A helical minibinder against the UPF0102 protein CVU05_05575

The target is CVU05_05575, a UPF0102 family protein from Bacteroidota; the sequence used may be one domain of it. Its site spans an acidic helix, neighbouring strands with exposed hydrophobic side chains, and the C-terminal tail.

Target sequence: MNRNKITGDNGENMAIDYLKNKGYEIRFSNWRTGHLEVDIIAEKDGILCFIEVKTRHSDDGIYEEDVLSDQKKERLIEAAEIFIDEKNIKNEIRFDLIFIILQNRIQKIRHIEDAFTHDIL

Starting binder, 93 residues: MDEIREEIEKLIEKITRLFDKIEKLFKKLGDEGKELREEAKELKKKFKKVEKAAEKSKKLSEVSEKNIYKKLKKVLRRLQRIYLLLRYKLRKR

In silico complex, binder last:
Amino acid sequence: MNRNKITGDNGENMAIDYLKNKGYEIRFSNWRTGHLEVDIIAEKDGILCFIEVKTRHSDDGIYEEDVLSDQKKERLIEAAEIFIDEKNIKNEIRFDLIFIILQNRIQKIRHIEDAFTHDIL
Amino acid sequence: MDEIREEIEKLIEKITRLFDKIEKLFKKLGDEGKELREEAKELKKKFKKVEKAAEKSKKLSEVSEKNIYKKLKKVLRRLQRIYLLLRYKLRKR
Repeated sequence: MNRNKITGDNGENMAIDYLKNKGYEIRFSNWRTGHLEVDIIAEKDGILCFIEVKTRHSDDGIYEEDVLSDQKKERLIEAAEIFIDEKNIKNEIRFDLIFIILQNRIQKIRHIEDAFTHDIL
Repeated sequence: MDEIREEIEKLIEKITRLFDKIEKLFKKLGDEGKELREEAKELKKKFKKVEKAAEKSKKLSEVSEKNIYKKLKKVLRRLQRIYLLLRYKLRKR
């Protein structure tokens, strides 16, 4: 049994439950286009959020520059471009990051709204 | 120390840079971006109003500053959609 796969699946499910409890509507999970993937696409208050989920086994420092590589950010932005065009999205757009921290049987969820914008990349 | 005012100034700078990027994309796209250009023009009018309110808010209440911040974030998120669509149009060329 692959512990990393099980932890990853649990992390995304926890993020979905967290978002639902915060009033988000989950539009898609694991949405794919070609080789691009978005972990969670969710909506709240007219804002469409493209969300990356990261699962960690320790809270050993989450630095802004180490959160997502520039390559991963660009891939997420490219997936969003395709989604927005294909679905004719009129919503406000936001890119979020959710950390699921699993340490000593305690889970901690950090939701970073507006984790990055396109203008940096 | 006024943390929300500092965030307002950062947000204004970010939005200004994004409008500059969008203008460059409109020049490259010509008439292909016409509908998005009209959306951007209306959004810029809103942005300029909020920017003026932010300049006047130096001695306004925390409630007014929070409202300005929320309006600026809304402008940014709407402008982000426009920018992503313009980038995609250029990439498909």

All structures and outcomes here are computed, and none has been checked by experiment. Each mutant is made from the best design so far, the parent, and compared with it. Substitutions are always in the binder, whose third helix supplies most contacts. Three-letter names denote target residues unless marked as the binder's.

Mutant 1 changes lysine 73 to threonine, lysine 74 to glutamate, arginine 87 to lysine and tyrosine 88 to aspartate. The first three form salt bridges, respectively with Asp114, Glu92, and Glu74 and Glu81; the tyrosine rests on Glu81, Ile82 and Asp85. It ranks far worse, with no reliable pose. The added carboxylates probably repel this acidic surface.

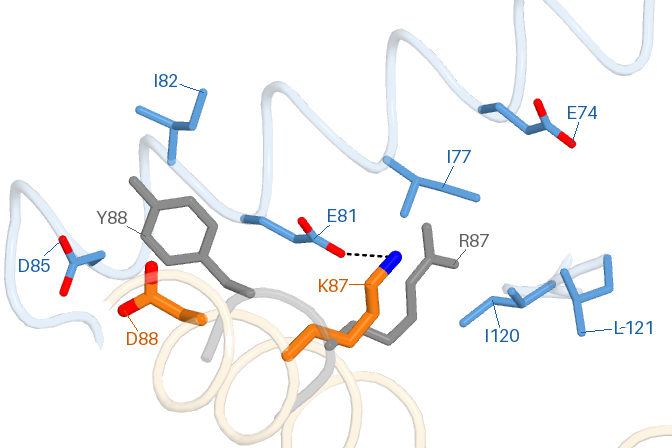
Arginine 87 to lysine and tyrosine 88 to aspartate near Glu74, Glu81 and Asp85, with old side chains gray, new ones orange and target residues blue. Throughout, dashed lines are the polar contacts of just the one model drawn; the description keeps to bonds found in a majority of the models.

Mutant 2 takes arginine 17 to methionine, leucine 85 to arginine, arginine 87 to tryptophan and tyrosine 88 to phenylalanine. Arginine 17 pairs with Asp119, and the others lie along the target helix, leucine 85 against Ile84 and Asp85. The predicted effect is strongly negative. No dependable complex forms, perhaps because both arginines' salt bridges are removed.

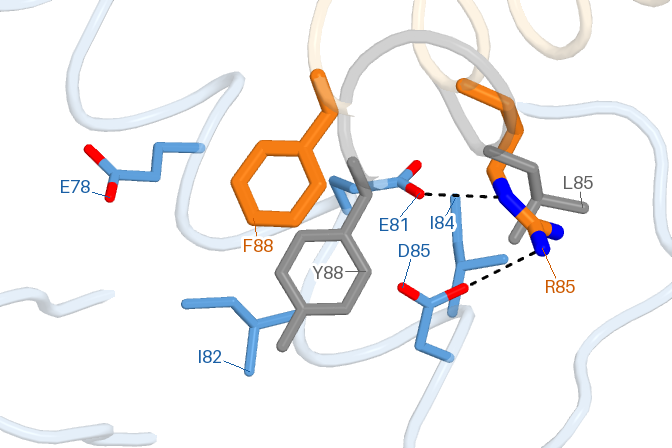
Tyrosine 88 to phenylalanine and leucine 85 to arginine beside Glu81, Ile84 and Asp85.

Mutant 3 changes glutamine 80 to glutamate and leucine 85 to lysine. The glutamine touches Phe95 and hydrogen bonds to the backbone of Ile93 and His118; the leucine covers Ile84. This pair is predicted to bind better and becomes the parent. The glutamate contacts Ile93 and Thr117 and bonds to both side chain and backbone of His118, while the lysine only grazes the helix. A firmer hold on the tail may explain the gain.

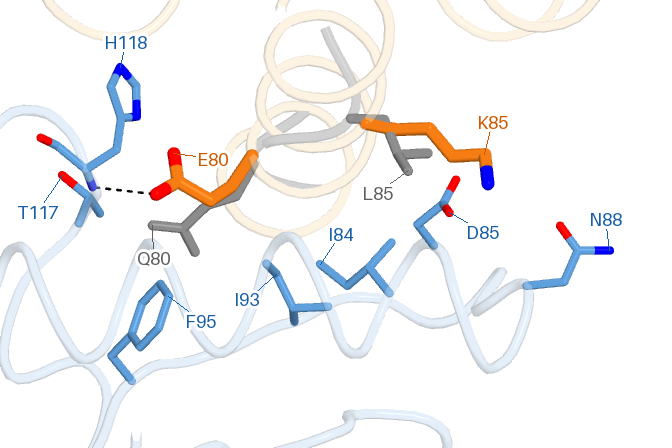
Glutamine 80 to glutamate and leucine 85 to lysine with Ile84, Ile93, Thr117 and His118.

Mutant 4 carries glutamate 39 to lysine, leucine 84 to glutamate, lysine 85 to arginine and lysine 92 to threonine. Positions 39 and 85 make marginal contact, lysine 92 pairs with Asp85, and leucine 84 nestles among Glu81, Ile84, Ile93 and Phe95. By the model, it is much less likely to bind, and its placement is uncertain. Burying a charge in that largely hydrophobic patch is a likely cost.

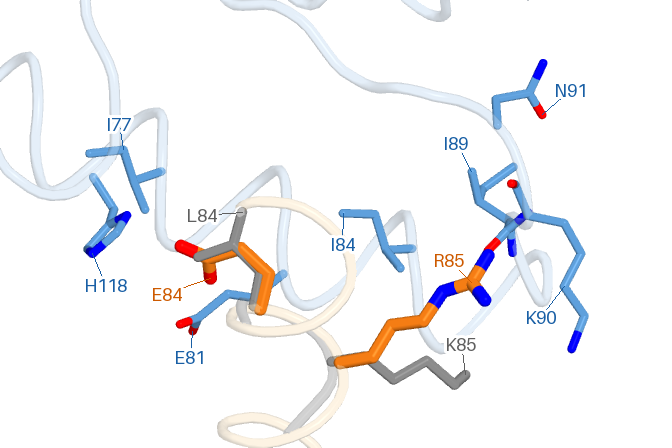
Leucine 84 to glutamate and lysine 85 to arginine, overlaid on the parent's pose near Glu81 and Ile84.

Mutant 5 changes lysine 14 to isoleucine, lysine 73 to asparagine, arginine 77 to glutamine and lysine 85 to glutamine. Lysine 14 bonds to Thr117, lysine 73 pairs with Asp114, and arginine 77 spans Ile47, Glu92, Ile93 and Arg94, with salt bridges to Glu92 and Asp114. It ranks far worse. Glutamine 77 keeps only Glu92 and a backbone bond to Ile93, and asparagine 73 makes no lasting contact, suggesting too little coverage of the strands.

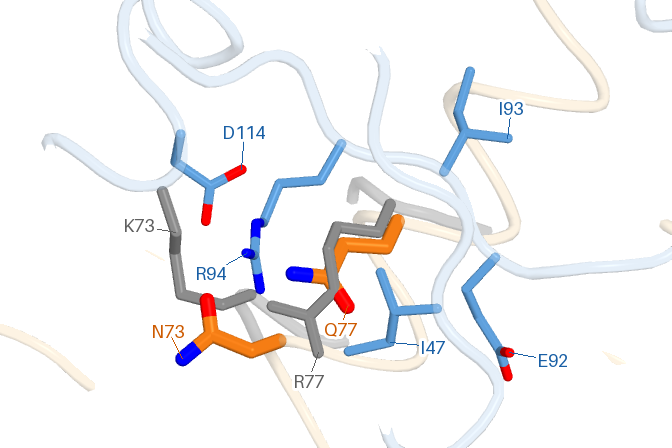
Arginine 77 to glutamine and lysine 73 to asparagine near Glu92, Ile93 and Asp114.

Mutant 6 takes glutamate 9 to alanine, arginine 77 to histidine, tyrosine 88 to proline and arginine 91 to lysine. Position 9 is off the interface, 77 lies across the strands, and 88 and 91 meet Glu81. The set is predicted to be very damaging. Histidine bonds to Asp114 but misses Ile47, proline touches only Glu81, and lysine 91 loses the salt bridge. Proline may also distort the helix.

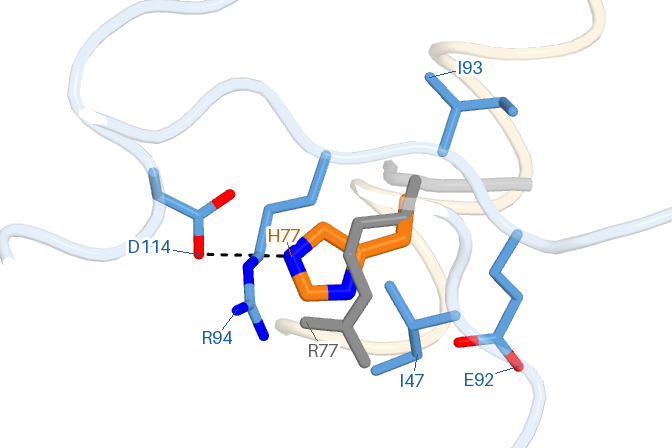
Arginine 77 to histidine with Ile47, Glu92, Arg94 and Asp114.

Mutant 7 changes leucine 18 to phenylalanine, lysine 73 to glutamate, arginine 81 to leucine and arginine 87 to histidine. Leucine 18 touches His118, arginine 81 bonds to the Ile89 backbone, and 73 and 87 form salt bridges. Predicted binding is far worse, without a settled pose. Leucine cannot replace arginine's hydrogen bond, and glutamate 73 probably repels Asp114.

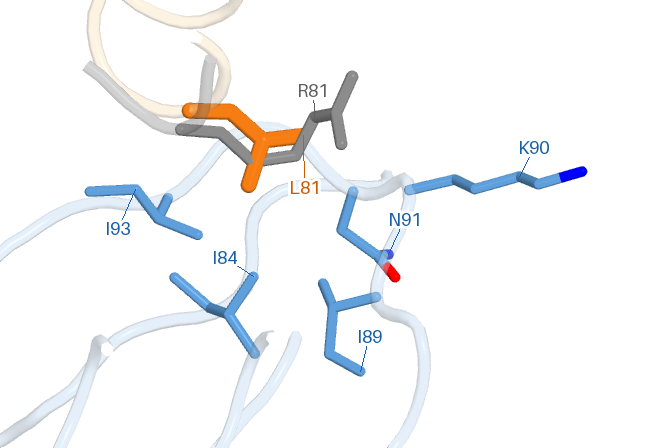
Arginine 81 to leucine beside Ile89, Lys90 and Ile93.

Mutant 8 combines lysine 14 to isoleucine, phenylalanine 26 to leucine, arginine 37 to glutamate and tyrosine 88 to arginine. Only 14, on Thr117, and 88, on the target helix, make steady contact. The changes are predicted to be tolerated, with about the same rank, so the parent stays. Arginine 88 forms a salt bridge with Asp85, possibly offsetting lost contact with Ile82 and the lost Thr117 bond.

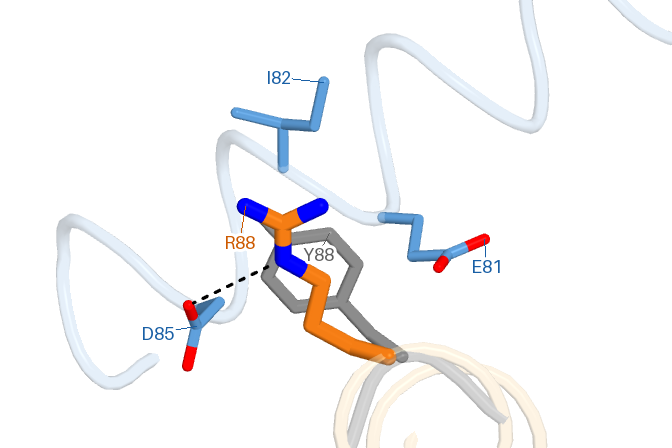
Tyrosine 88 to arginine with Glu81, Ile82 and Asp85.

Mutant 9 changes glutamate 39 to lysine and lysine 85 to aspartate. The former brushes Lys90, the latter Ile84, Asp85 and Asn88. It ranks far worse and yields no trustworthy pose. Such light contacts explain little, though each new residue would face a like charge, Lys90 or Asp85.

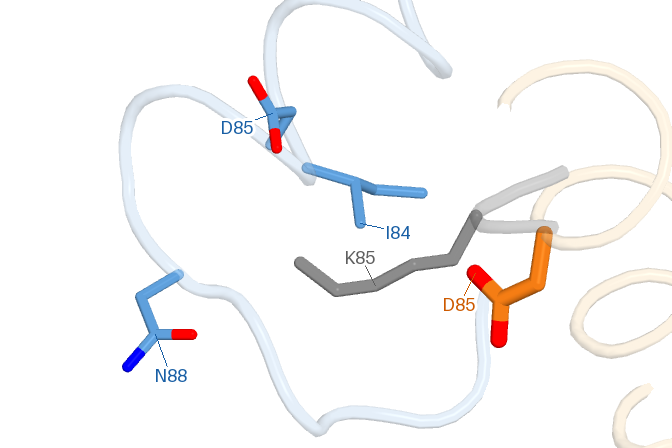
Lysine 85 to aspartate near Ile84, Asp85 and Asn88.

Mutant 10 takes leucine 18 to glutamate, lysine 21 to arginine, arginine 77 to leucine and leucine 84 to serine. The first two lie by His118, 77 covers the strands, and 84 reaches Ile84 and Phe95. The predicted effect is strongly negative, with no convincing complex. Smaller side chains at 77 and 84 probably leave the centre underfilled.

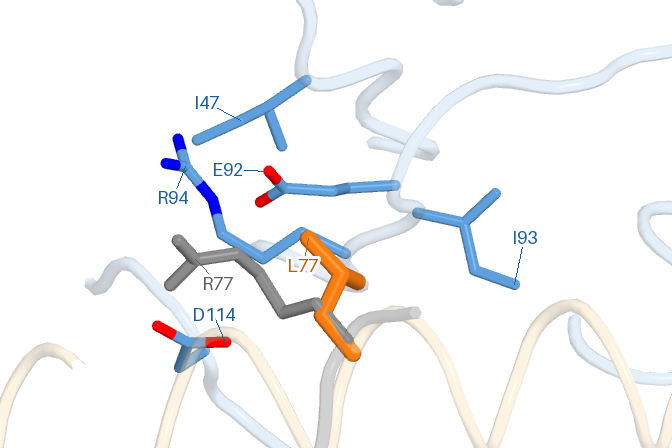
Arginine 77 to leucine, overlaid on the parent's pose near Ile47, Glu92 and Arg94.

Mutant 11 changes arginine 77 to tyrosine, tyrosine 83 to asparagine, tyrosine 88 to arginine and arginine 91 to histidine. The old residues touch the strands, His118, the target helix and Glu81, respectively. It is far less likely to bind, by the model, and no pose is secure. Arginine 88 was tolerated earlier, so suspicion falls on the other three.

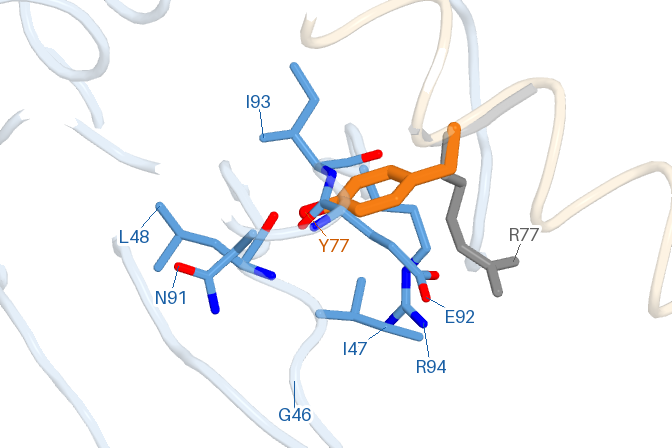
Arginine 77 to tyrosine, overlaid on the parent's pose near Ile47, Glu92 and Ile93.

Mutant 12 carries leucine 18 to aspartate, lysine 73 to arginine, arginine 77 to tyrosine and tyrosine 88 to aspartate. These positions contact His118, Asp114, the strands and the acidic helix, in that order. It ranks far worse, again without a reliable pose. As in mutant 1, aspartate 88 may be repelled by Glu81 and Asp85.

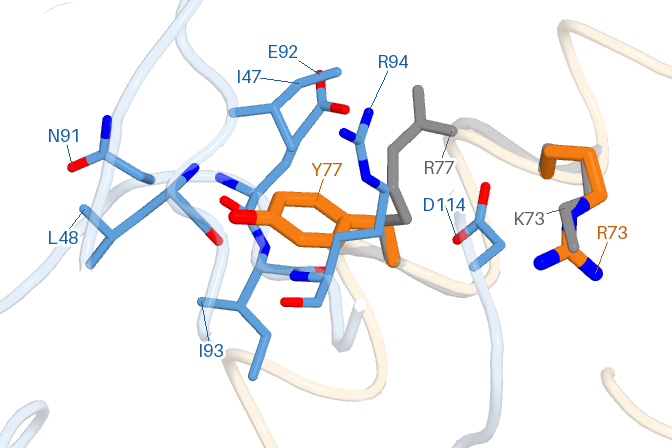
Arginine 77 to tyrosine and lysine 73 to arginine, overlaid on the parent's pose near Glu92 and Asp114.

Mutant 13 changes lysine 21 to asparagine, arginine 77 to valine, lysine 85 to glutamine and tyrosine 88 to lysine. Both lysines are peripheral, whereas 77 and 88 rest broadly on the strands and helix. It is predicted to bind much worse. The binder shifts, with valine touching only Glu92 and lysine 88 only Glu81. Valine seems too short to anchor the original arrangement.

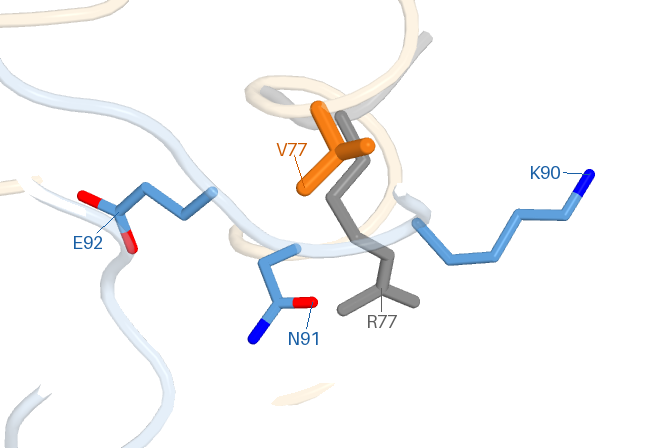
Arginine 77 to valine near Lys90, Asn91 and Glu92, with the parent overlaid on the mutant's pose.

Mutant 14 takes lysine 14 to arginine, arginine 81 to proline, arginine 87 to lysine and arginine 91 to asparagine. Position 14 bonds to Thr117, 81 to the Ile89 backbone, and 87 and 91 pair with Glu81. The combination is predicted to be severely damaging, leaving the pose unresolved. Proline probably disrupts the helix as well as removing the loop bond.

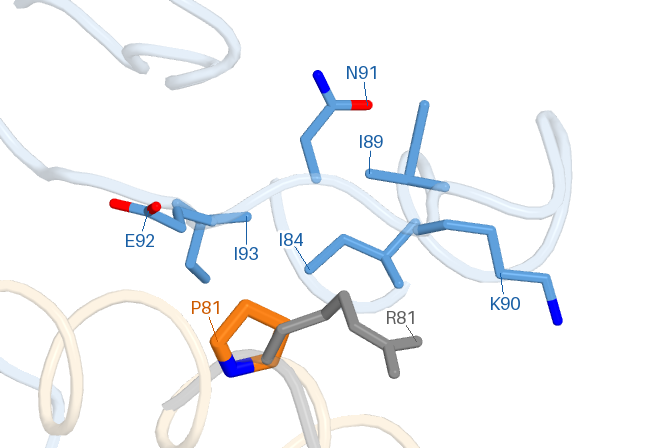
Arginine 81 to proline, overlaid on the parent's pose near Ile89, Lys90 and Asn91.

Mutant 15 changes lysine 74 to arginine, arginine 77 to tyrosine, glutamate 80 to leucine and arginine 91 to lysine. Positions 74 and 77 pair with Glu92, 80 bonds to His118, and 91 pairs with Glu81. It ranks better and becomes the parent. Arginine 74 keeps Glu92 and adds Ile47 and a bond to the Asp45 backbone. Tyrosine covers the strands as arginine did, leucine meets Ile93 and Ile120, and lysine 91 retains Glu81. Broader hydrophobic contact may outweigh the lost polar bonds. Tyrosine 77 also appeared in mutants 11 and 12, so its companions evidently matter.

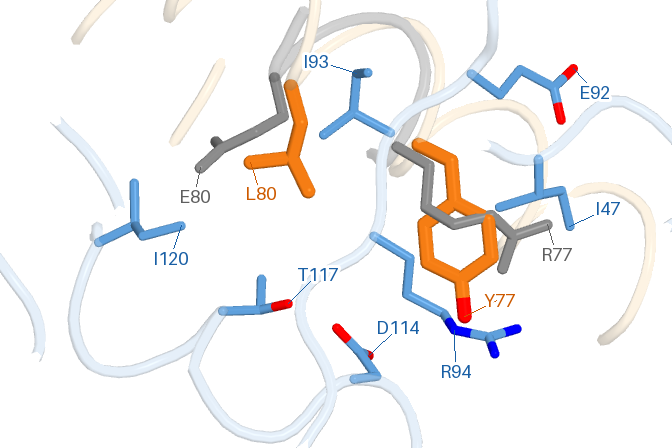
Arginine 77 to tyrosine and glutamate 80 to leucine with Ile47, Ile93, Arg94 and Ile120.

Mutant 16 combines lysine 21 to leucine, leucine 76 to arginine, tyrosine 77 to asparagine and tyrosine 83 to leucine. The old residues contact Leu121, Thr117, the strands and Ile120, respectively. The predicted effect is negative. Arginine 76 gains a salt bridge with Asp114, but asparagine misses Ile47, Arg94 and Asp114, and both new leucines only skim the tail. The lost coverage likely dominates.

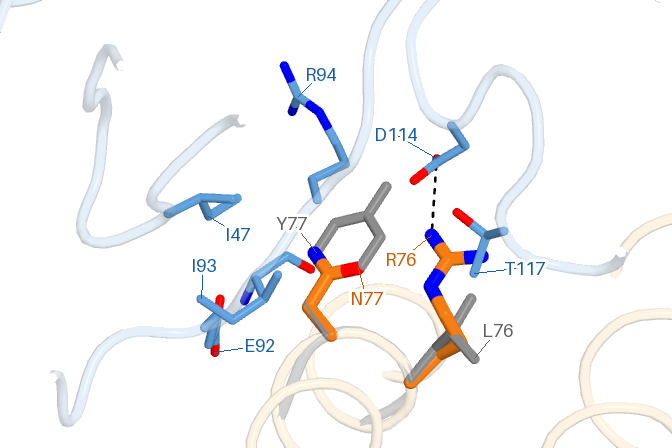
Tyrosine 77 to asparagine and leucine 76 to arginine near Glu92, Asp114 and Thr117.

Mutant 17 changes arginine 17 to valine, arginine 78 to tryptophan, leucine 84 to lysine and lysine 85 to tyrosine. The arginines graze the tail and Glu92; 84 and 85 rest on Ile84, with 84 also on Phe95. It ranks far worse, with no credible pose. Like glutamate and serine, lysine probably suits the hydrophobic patch at 84 poorly.

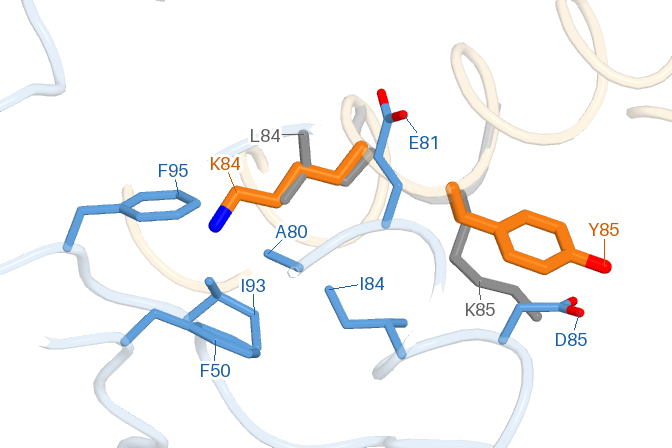
Leucine 84 to lysine and lysine 85 to tyrosine, overlaid on the parent's pose near Ile84 and Phe95.

Mutant 18 takes arginine 37 to glutamate, glutamate 65 to arginine, leucine 76 to lysine and arginine 78 to tyrosine. The first two lack steady contacts, 76 touches Thr117, and 78 brushes Glu92. The set is predicted to be advantageous and becomes the parent. Lysine 76 pairs with Asp114, tyrosine 78 lies against Glu92, and the binder's Arg81 now bonds to the backbone of Lys90 and Asn91 instead of Ile89. These contacts plausibly help, though no substitution is isolated.

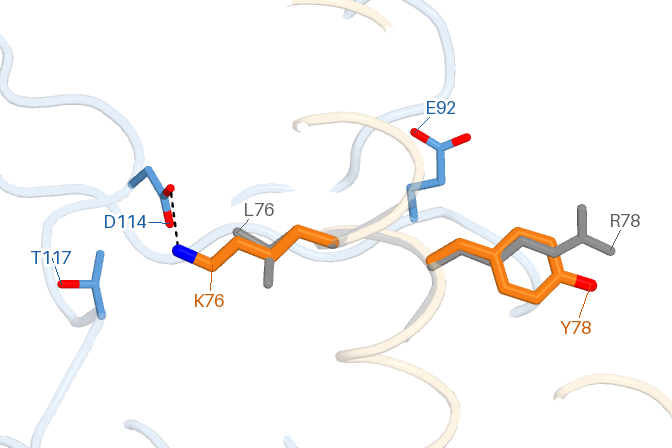
Leucine 76 to lysine and arginine 78 to tyrosine with Glu92, Asp114 and Thr117.

Mutant 19 changes leucine 18 to threonine, arginine 74 to phenylalanine, tyrosine 78 to phenylalanine and tyrosine 83 to glutamate. Position 18 has no steady contact, 74 binds Asp45 and Glu92, 78 touches Glu92, and 83 touches Leu121. It is predicted to bind far worse. Both phenylalanines keep their packing, and glutamate 83 meets Ile120, but the salt bridge and hydrogen bond at 74 disappear, a likely cause.

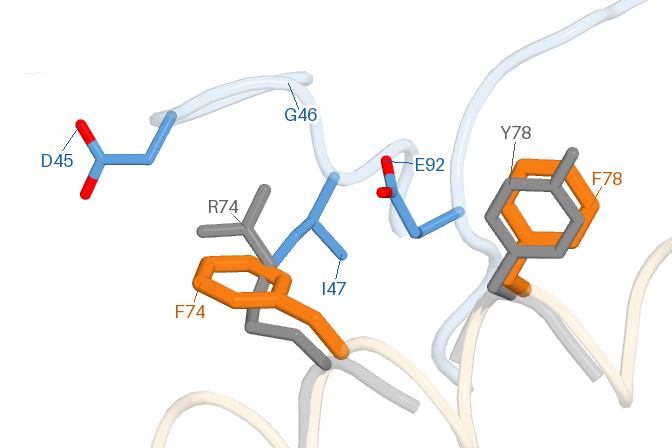
Arginine 74 to phenylalanine and tyrosine 78 to phenylalanine near Asp45, Ile47 and Glu92.

The best design is mutant 18, which builds on mutants 3 and 15. It ranks far better than the start, and its interface is predicted with confidence.

Final binder: MDEIREEIEKLIEKITRLFDKIEKLFKKLGDEGKELEEEAKELKKKFKKVEKAAEKSKKLSEVSRKNIYKKLKRVKYYLLRIYLKLRYKLKKR

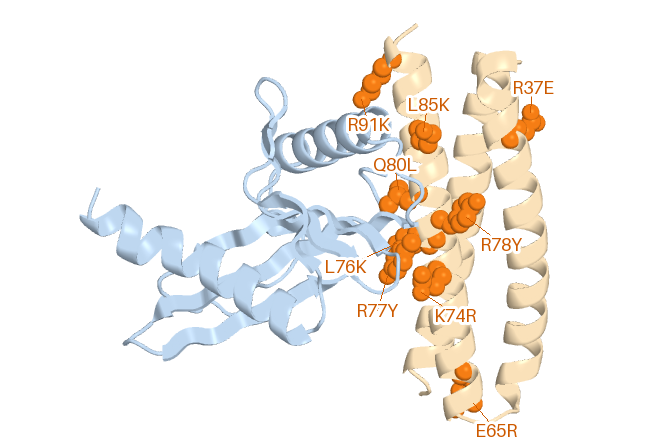
The final complex, target pale blue and binder pale orange, with side chains that differ from the start as orange spheres.

The predictions favor a helix with a hydrophobic centre and positively charged flanks, although combined substitutions make each positional preference an inference. In the binder, position 77 wants a large side chain, tyrosine or arginine, spanning Ile47 and Glu92 to Arg94. Leucines at 80 and 84 suit the patch around Ile84, Ile93 and Phe95, and tyrosines at 78, 83 and 88 cover Glu92, Leu121 and the target helix; arginine is also tolerated at 88. Arginine 81 holds the loop backbone at Lys90 and Asn91. Basic residues at 74, 76, 87, 91 and 92 pair with Glu92, Asp114, Glu74, Glu81 and Asp85. The predictions disfavor smaller residues at 77, polar or charged ones at 84, acids at 73, 74, 85 or 88, replacement of arginine 87, and proline in the binding helix.